Substitutions in a minibinder against beta-phosphoglucomutase

The binder covered a surface of beta-phosphoglucomutase formed by the loops and short helices near the C-terminus of the target chain, together with the neighbouring N-terminus. It was a 71-residue minibinder that faced this surface with two helices and the loop between them.

Target sequence: MNTIRAIIFDLDGVICFTDQYHYQAWKEMADAEGIYFDETINGRLRGVSRMESLDIILEKASREYTQEEKEQLAARKNESYVRLLEKMSPDDLSQEVKKTLEILRQRGYKLAIGSSSKNTKKILTQIGLNGYFDAISDGTNITKSKPDPEVFLKAAEMLGEKPENCLVVEDALAGIDAAYAGDFQSAGIGDAAGHSQVTYPIQAFKDLLSICSIC

Starting binder: QPLSRRARRKIRKYIRRLRRSLRRILRELENGQISPENYLALVALLLRYYGSAIAKVANGEDDDDDDDDDD

Predicted structure:
């Protein structure tokens, strides 16, 4: 029986949104290489890996790049991205998300992060949530990325909860795959709401209050 | 006007998912895992989501989700 006692949130696309900083980091790399890049090309990067994203961007390049050069470009994009994250502020945390988190905590749920990012604590600090979550499982403590369930399984372990008593909140198909593989219930927003294995499709973050209403 | 075969298949898929979810939450209510108030809120949430999804398909405004073979 699946009484929810804890909620494990993905960070990006759920708690806050970093798409603009990813776009700016790719744009900086492309501009430095003299490669045309815009929002239309950026739209093609949804759901693809970092190296596949780079290959899409390089379609507009005037020369070929070696594998070593591609790895260096990807690293440079990541360095720009990390620098750009410093521009995040409490304004990047919506009032809806903030109020919903406060209500969930008042209802007695344990709250954790399950993210593939290695920048989770920095992002949380920038948006005013430093020290807020009961546990953080992220890219610094996993060996396998989503759709592997590792990040969520470790979050549940840190909370002292079984997966069946946790709700995973995700915006990505791979995140619902990870939740399903780990025997978690899930709430899916955006693209994740359409996943065939999602437990609760939702339209907005505040809909979690309908799922998690036991005081 | 009659729905296309593609639209009918998508709507049947959404209806199957809705029925499965409603059956699950009814079982949770019967087993005492959720309160009657929580049950009603979940029914409303599921009907709102799947009703919107079905309406988009019926109006030709679907999200172009082609994953039909996993059902």
């Amino acid at each position: 029986m699946n009484t929810i006692r804890a909620i494990i949130f993905d960070l990006d696309g759920v708690i806050c949104f970093t798409d603009q900083y990813h776009y700016q980091a790719w744009k900086e790399m492309a501009d430095a290489e003299g490669i045309y890049f815009d929002e239309t090309i950026n739209g093609r990067l949804r759901g693809v890996s970092r190296m596949e994203s780079l290959d899409i961007i390089l379609e507009k390049a005037s020369r070929e790049y070696t594998q070593e050069e591609k790895e260096q470009l990807a690293a440079r994009k990541n360095e720009s991205y990390v620098r750009l994250l410093e521009k995040m502020s409490p304004d990047d945390l919506s009032q809806e998300v903030k109020k919903t988190l406060e209500i969930l905590r008042q209802r007695g749920y344990k709250l954790a992060i399950g993210s593939s990012s290695k920048n989770t604590k920095k992002i949380l600090t920038q948006i005013g949530l430093n020290g807020y979550f009961d546990a953080i499982s992220d890219g610094t403590n996993i060996t396998k990325s989503k759709p592997d369930p590792e990040v969520f399984l470790k979050a549940a372990e840190m909370l002292g909860e079984k997966p069946e008593n946790c709700l995973v909140v995700e915006d990505a198909l791979a995140g619902i795959d990870a939740a399903y593989a780990g025997d978690f219930q899930s709430a899916g927003i955006g693209d994740a709401a359409g996943h065939s294995q999602v437990t609760y499709p939702i339209q907005a973050f505040k809909d979690l209050l309908s799922i998690c209403s036991i005081c | 006007q009659p729905l296309s075969r593609r639209a009918r298949r998508k709507i049947r898929k959404y209806i199957r998912r809705l029925r499965r979810s409603l059956r699950r939450i009814l079982r949770e209510l019967e087993n005492g895992q959720i309160s009657p108030e929580n049950y009603l809120a979940l029914v409303a949430l599921l009907l709102r989501y799947y009703g919107s999804a079905i309406a988009k398909v019926a109006n030709g405004e679907d999200d172009d989700d082609d994953d039909d073979d996993d059902d």

Every structure here was a prediction, and every verdict on binding was computed from those predicted interfaces, not measured. A script chose the substitutions, all in the binder. Each variant was built on and compared with the reference, meaning the best design up to that point.

Variant 1. Isoleucine in place of Glu28, with phenylalanine in place of Ala41, left a much weaker predicted binder. Glu28, in the first helix, had only grazed the target's Tyr200, while Ala41, in the second, had rested against the target's Ser210. The variant could not be placed reliably on the target, so its contacts were unknown. A phenyl ring may have been too large for the space a methyl group had filled, but the two substitutions could not be separated. Neither was kept.

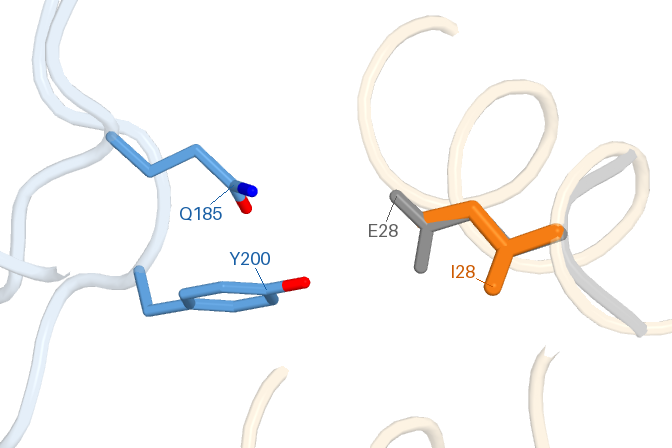
Isoleucine in place of Glu28, laid onto the earlier design's pose near the target's Gln185 and Tyr200, with the old side chain gray, the new one orange and target residues blue. In every panel, a dashed line is a polar contact in that particular model; the discussion ignores those that don't recur across predictions.

Variant 2. The variant with serine in place of Arg17 looked like a worse binder than the reference in the prediction. From the first helix, the arginine had hydrogen-bonded to the backbone of the target's Gly194 and lain against its Ser196. With serine, no dependable binding arrangement emerged. Serine was probably too short to reach that target loop, and the arginine stayed.

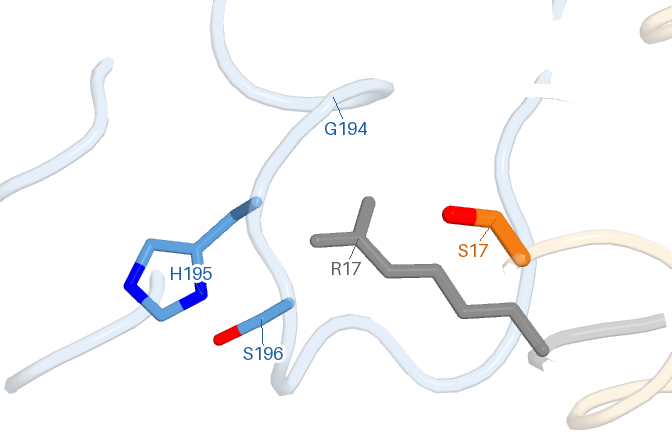
Serine in place of Arg17, beside the target's Gly194, His195 and Ser196.

Variant 3. With glutamate in place of Gln33, phenylalanine in place of Leu46 and glycine in place of Asp68, predicted affinity rose. In the connecting loop, Glu33 leaned on the target's Met1 just as the glutamine had, and position 68, in the acidic tail, had no lasting contact before or after. In the second helix, Leu46 had touched the target's Pro201, whereas Phe46 covered both Tyr200 and Pro201. The binder's Leu45 also picked up the target's Ile211. An aromatic ring suits the flat faces of tyrosine and proline, making Phe46 a plausible contributor, though it was not tested alone. This variant became the reference.

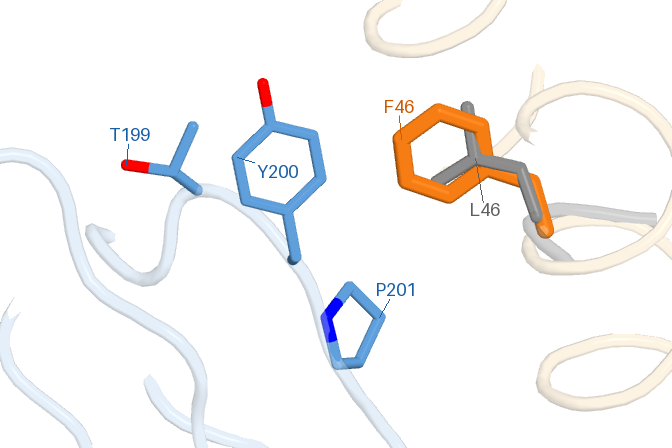
Phenylalanine in place of Leu46, beside the target's Thr199, Tyr200 and Pro201.

Variant 4. For predicted binding, aspartate in place of Glu37, tyrosine in place of Asn38 and tyrosine in place of Phe46 were together strongly detrimental. All lay in the second helix. Glu37 had had no regular partner, Asn38 had hydrogen-bonded to the target's Ser213, and Phe46 had covered its Tyr200 and Pro201. The variant's position on the target was uncertain. A bulky ring at 38 could have disrupted a close polar contact, or a hydroxyl at 46 could have been buried without a partner. The reference stood.

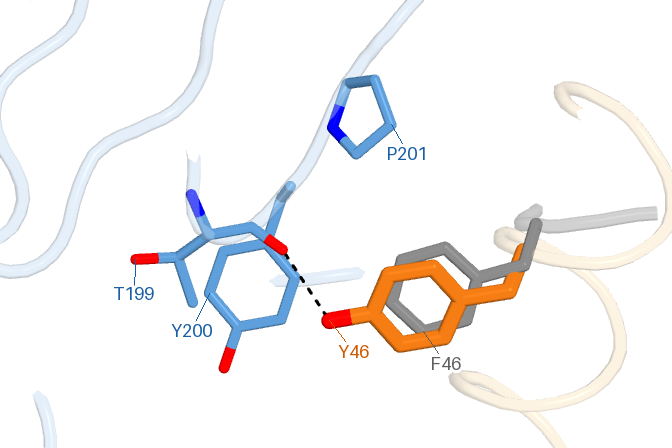
Tyrosine in place of Phe46, beside the target's Thr199, Tyr200 and Pro201.

Variant 5. Lysine in place of Arg24, alanine in place of Glu33 and isoleucine in place of Tyr50 left the binder far weaker in the prediction. Arg24, in the first helix, had hydrogen-bonded to the backbone of the target's Thr199. Glu33 had lain against the target's Met1, and Tyr50, in the second helix, against its Pro201. No trustworthy complex was obtained. The smaller side chains at 33 and 50 may have given up useful packing, but no single substitution could be blamed, and all were dropped.

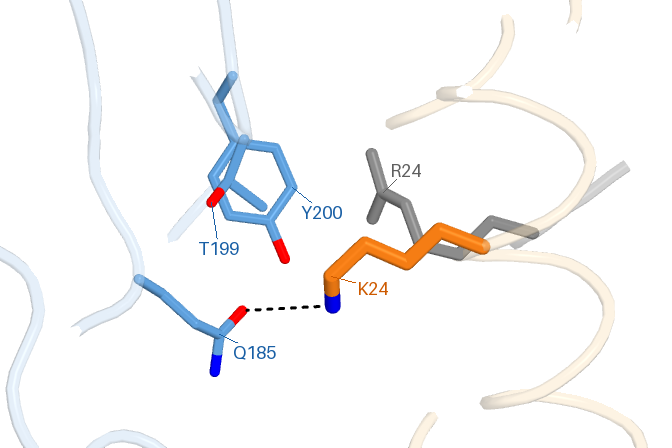
Lysine in place of Arg24, near the target's Gln185, Thr199 and Tyr200.

Variant 6. The variant with histidine in place of Tyr49 and asparagine in place of Asp69 was modelled as a worse binder than the reference. His49, in the second helix, met the target's Ala193 and Pro201 as the tyrosine had, and tail position 69 still only brushed its Ser196. Elsewhere, the binder's Ser52 lost a hydrogen bond to the target's Gln203. The smaller, more polar imidazole may have covered the nonpolar patch less well, although the partners at the substituted positions were unchanged. Neither substitution was retained.

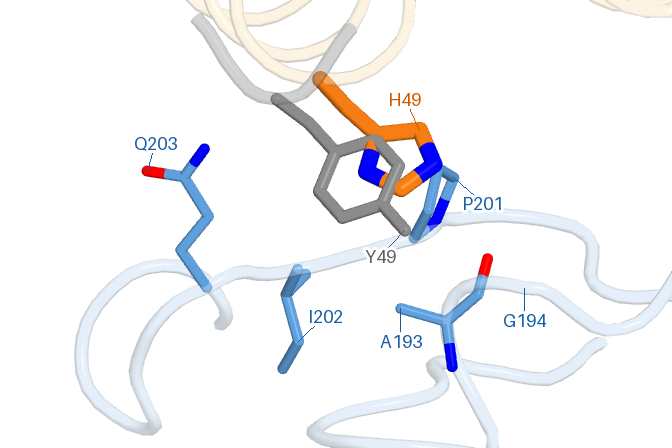
Histidine in place of Tyr49, with the target's Ala193, Gly194 and Pro201 to Gln203.

Variant 7. With proline in place of Arg17 and isoleucine in place of Arg24, predicted affinity fell sharply. The arginines had hydrogen-bonded to the target's backbone at Gly194 and Thr199, respectively, and neither new side chain could do so. The model found no convincing placement for this variant. Proline also lacks the amide hydrogen that a helix relies on, so it may have distorted the first helix. Both arginines remained in the reference.

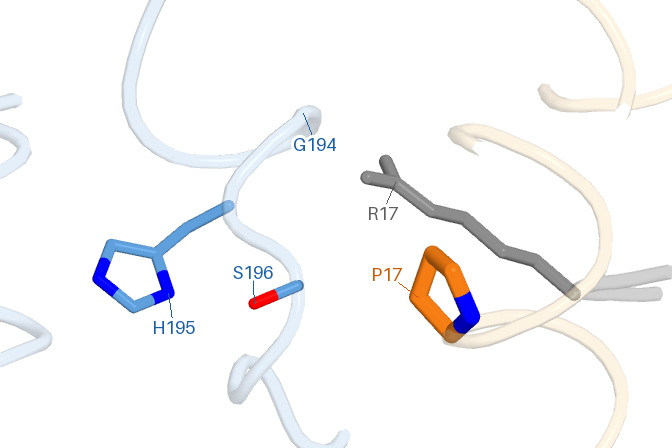
Proline in place of Arg17, beside the target's Gly194, His195 and Ser196.

Variant 8. Leucine in place of Arg24, on its own, was detrimental to computed binding. The hydrogen bond to the backbone of the target's Thr199 gave way to a glancing touch. The binder's Arg20 and Tyr49 gained hydrogen bonds to the target's backbone at Ser196 and Ala193. However, its Glu28, Leu45 and Ser52 lost their contacts with the target's Met1, Ile211 and Gln203, respectively. Such scattered changes suggested that the whole binder had shifted, at a net cost in this sequence. Leucine was not adopted here.

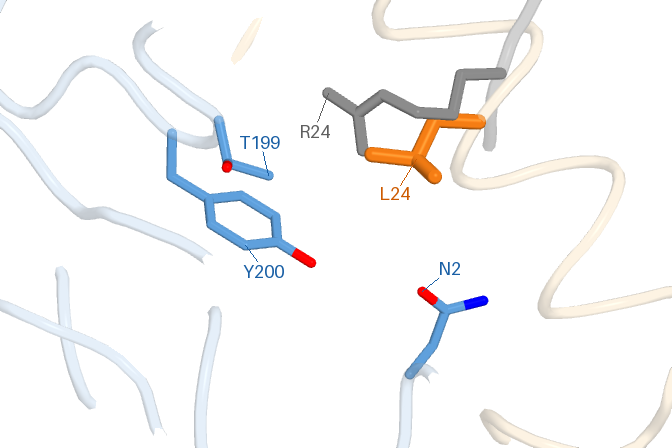
Leucine in place of Arg24, near the target's Asn2, Thr199 and Tyr200.

Variant 9. Histidine in place of Arg17, with leucine in place of Ser35, left a binder predicted to be weaker. His17 still lay against the target's Ser196 but made no hydrogen bond to its Gly194. Loop position 35 had no persistent target contact with either side chain. The binder's Tyr49 gained a bond to the backbone of the target's Ala193, which evidently did not compensate. As with serine, lost reach at position 17 was a likely explanation, and the variant was set aside.

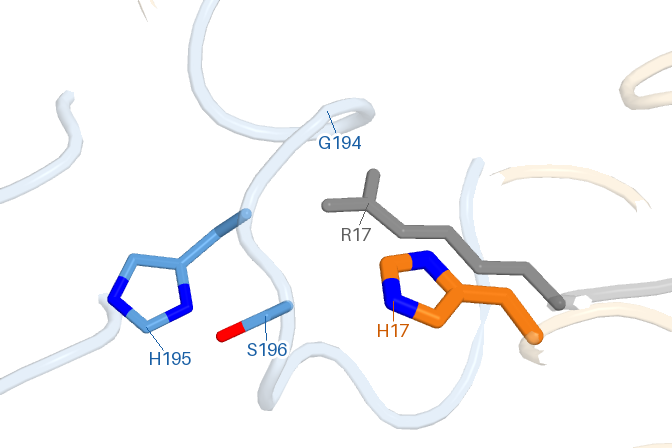
Histidine in place of Arg17, beside the target's Gly194, His195 and Ser196.

Variant 10. The variant with tryptophan in place of Phe46 and glutamine in place of Arg48 looked like a much worse binder in the prediction. Phe46 had covered the target's Tyr200 and Pro201. Arg48, salt-bridged to the target's Asp207 in the starting design, only skimmed its Gln203 in the reference. The variant had no reliable bound structure. Indole may have been too large for the site at 46, though removing a positive charge near Asp207 could also have mattered. Neither change went forward.

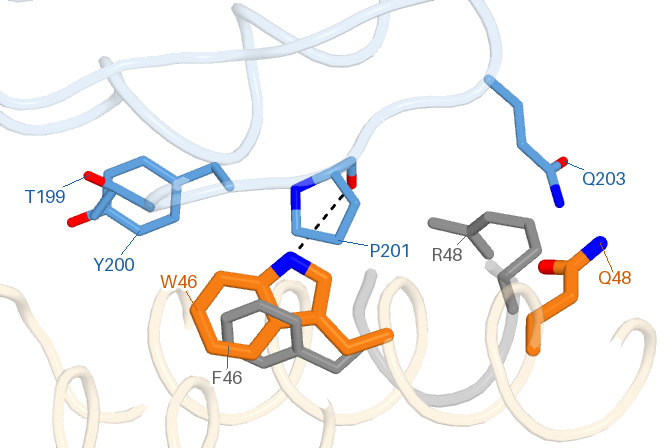
Tryptophan in place of Phe46 and glutamine in place of Arg48, with the target's Thr199, Tyr200, Pro201 and Gln203.

Variant 11. With glutamine in place of Glu28 and proline in place of Glu33, predicted affinity stayed about level. Gln28 rested on the target's Met1, as Glu28 had in the reference. Pro33 left Met1 and made only faint contact with the target's Thr3 and Ile214. The binder's Arg24 now reached Met1 and its Arg20 bonded to the backbone of the target's Ser196, while Ser52 lost its bond to the target's Gln203. Gains and losses apparently balanced, and the reference was unchanged.

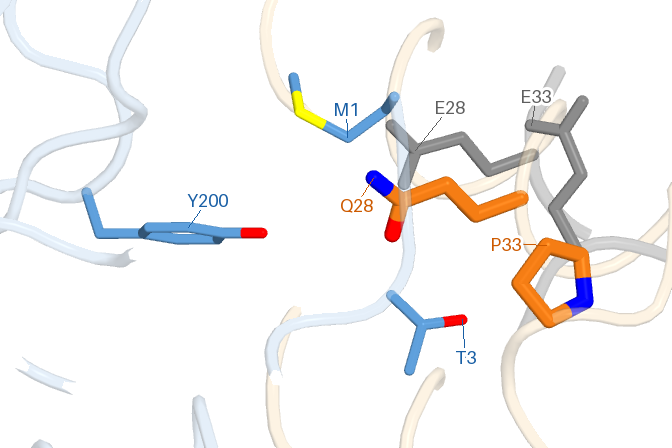
Glutamine in place of Glu28 and proline in place of Glu33, with the target's Met1, Thr3 and Tyr200.

Variant 12. Aspartate in place of Ser52 was roughly neutral for predicted binding. At this second-helix position, both side chains hydrogen-bonded to the target's Gln203, whose amide can donate to either a hydroxyl or a carboxylate. The binder's Arg48 also bonded to Gln203 and its Leu45 gained the target's Ile202, without clear benefit. Serine was retained.

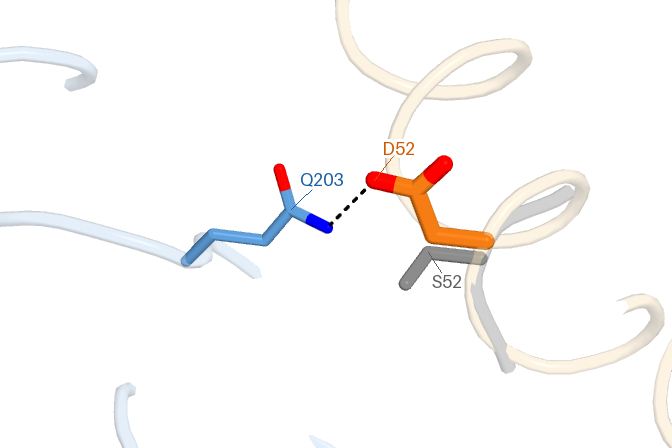
Aspartate in place of Ser52, beside the target's Gln203.

Variant 13. Glutamine in place of Glu28, with histidine in place of Leu45, left a stronger predicted binder. Gln28 moved off the target's Met1 to sit lightly by its Gln185 and Tyr200. In the second helix, Leu45 had lain against the target's Ile211. His45 kept that contact, added Ile202 and hydrogen-bonded to the backbone of Pro201. The binder's Arg48 gained a bond to the target's Ser210, its Tyr49 moved from the target's Ala193 onto Ile202 and Gln203, and its Arg17 no longer rested on Ser196. Imidazole can pack against nonpolar groups while satisfying a backbone polar group, which may explain the gain. Gln28 had brought no net improvement in variant 11, but it had a different companion there, so the credit remained shared. This became the reference.

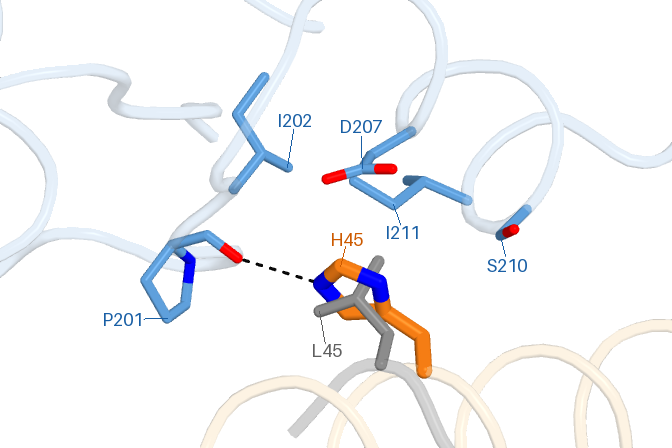
Histidine in place of Leu45, among the target's Pro201, Ile202, Asp207, Ser210 and Ile211.

Variant 14. The variant with leucine in place of Arg24, now alongside Gln28 and His45, was modelled as a better binder than the reference. Arg24 had both lain against the target's Thr199 and bonded to its backbone, whereas Leu24 again scarcely reached it. This time the binder's Gln28 gained a hydrogen bond to the target's Gln185, and its Glu33 settled against the target's Met1 and bonded to the backbone of Asn2. His45 lost the target's Ile211. The same substitution had been unfavorable in variant 8, so its effect depended on the surrounding sequence. Perhaps, with Gln28 and His45 present, removing the long arginine let the binder settle toward the target's N-terminus. Leu24 was carried forward.

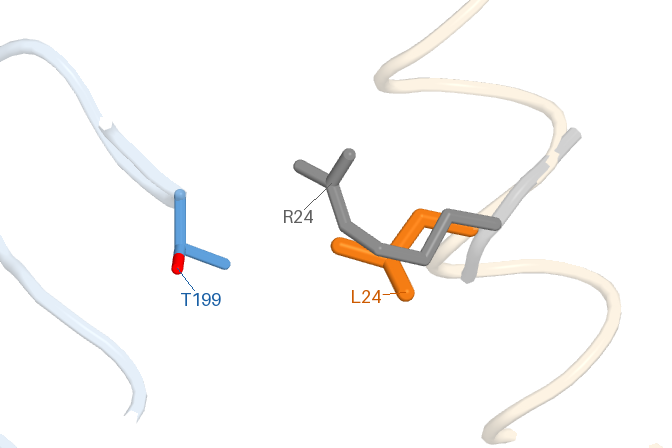
Leucine in place of Arg24, beside the target's Thr199.

Variant 15. With lysine in place of Arg17 and tryptophan in place of Tyr49, predicted affinity fell steeply. Lys17 kept the positive charge but only grazed the target's Gly194, losing the backbone hydrogen bond. Trp49 kept the tyrosine's contacts with the target's Pro201, Ile202 and Gln203 and added Ala193, while the binder's Asn38 lost a bond to the backbone of the target's Ile211. Charge alone may not have sufficed at 17, or the larger ring may have displaced the second helix. Both substitutions were discarded.

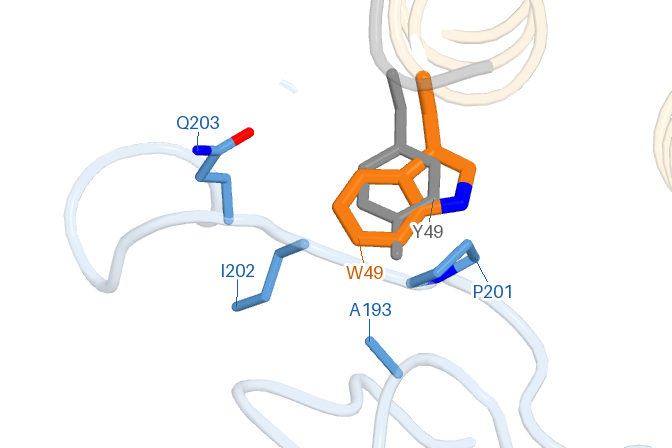
Tryptophan in place of Tyr49, with the target's Ala193, Pro201, Ile202 and Gln203.

Variant 16. Serine in place of Asp65 was essentially neutral for computed binding. This tail position made no sustained contact with the target in either form, which probably explained why its charge mattered so little. The reference kept the aspartate.

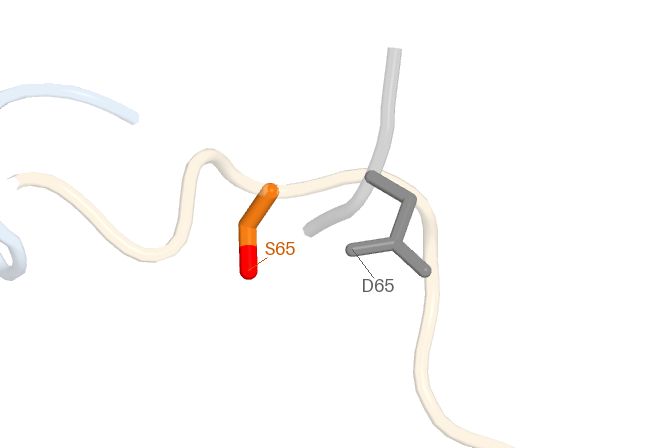
Serine in place of Asp65, with the old binder laid onto the new pose and no target residue close enough to be drawn.

The best design overall was variant 14, which carried Leu24, Gln28, Glu33, His45, Phe46 and Gly68. It was predicted to bind far better than the starting design, with a confidently modelled interface.

Final binder: QPLSRRARRKIRKYIRRLRRSLRLILRQLENGEISPENYLALVAHFLRYYGSAIAKVANGEDDDDDDGDDD

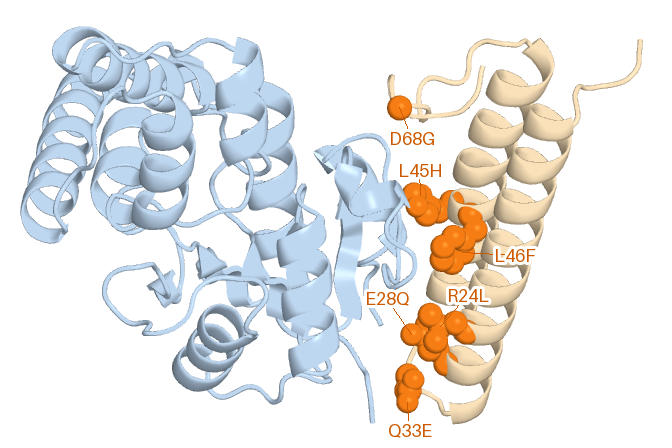
The whole final complex, with the target pale blue, the binder pale orange and the side chains that differ from the start shown as orange spheres.

The predictions favored a second helix that covered the target's Tyr200, Pro201, Ile202 and Ile211 with nonpolar and aromatic side chains. In the binder, Leu42 lay on Tyr200 and Ile211, Phe46 on Tyr200, Tyr49 along Pro201 to Gln203, and Tyr50 on Pro201. His45 packed against Ile202 and Asp207 while hydrogen-bonding to the backbone of Pro201.

Around that core, they favored polar side chains able to reach the target's exposed backbone: the binder's Arg17 to Gly194, Arg20 to Ser196, Asn38 to Ile211 and Glu33 to Asn2. Glu33 also rested on the target's Met1, and Gln28 bonded to its Gln185 and Tyr200. Leucine was preferred at binder position 24 only once Gln28 and His45 were present, while serine or aspartate served about equally at 52 and 65.

The predictions argued most clearly against replacing Arg17, since every variant that did so fared worse. Large rings at 38 or 41, tyrosine or tryptophan at 46, histidine or tryptophan at 49, and isoleucine at 50 also appeared only in variants predicted to bind more weakly. Each came with other substitutions, so the case against them was less certain.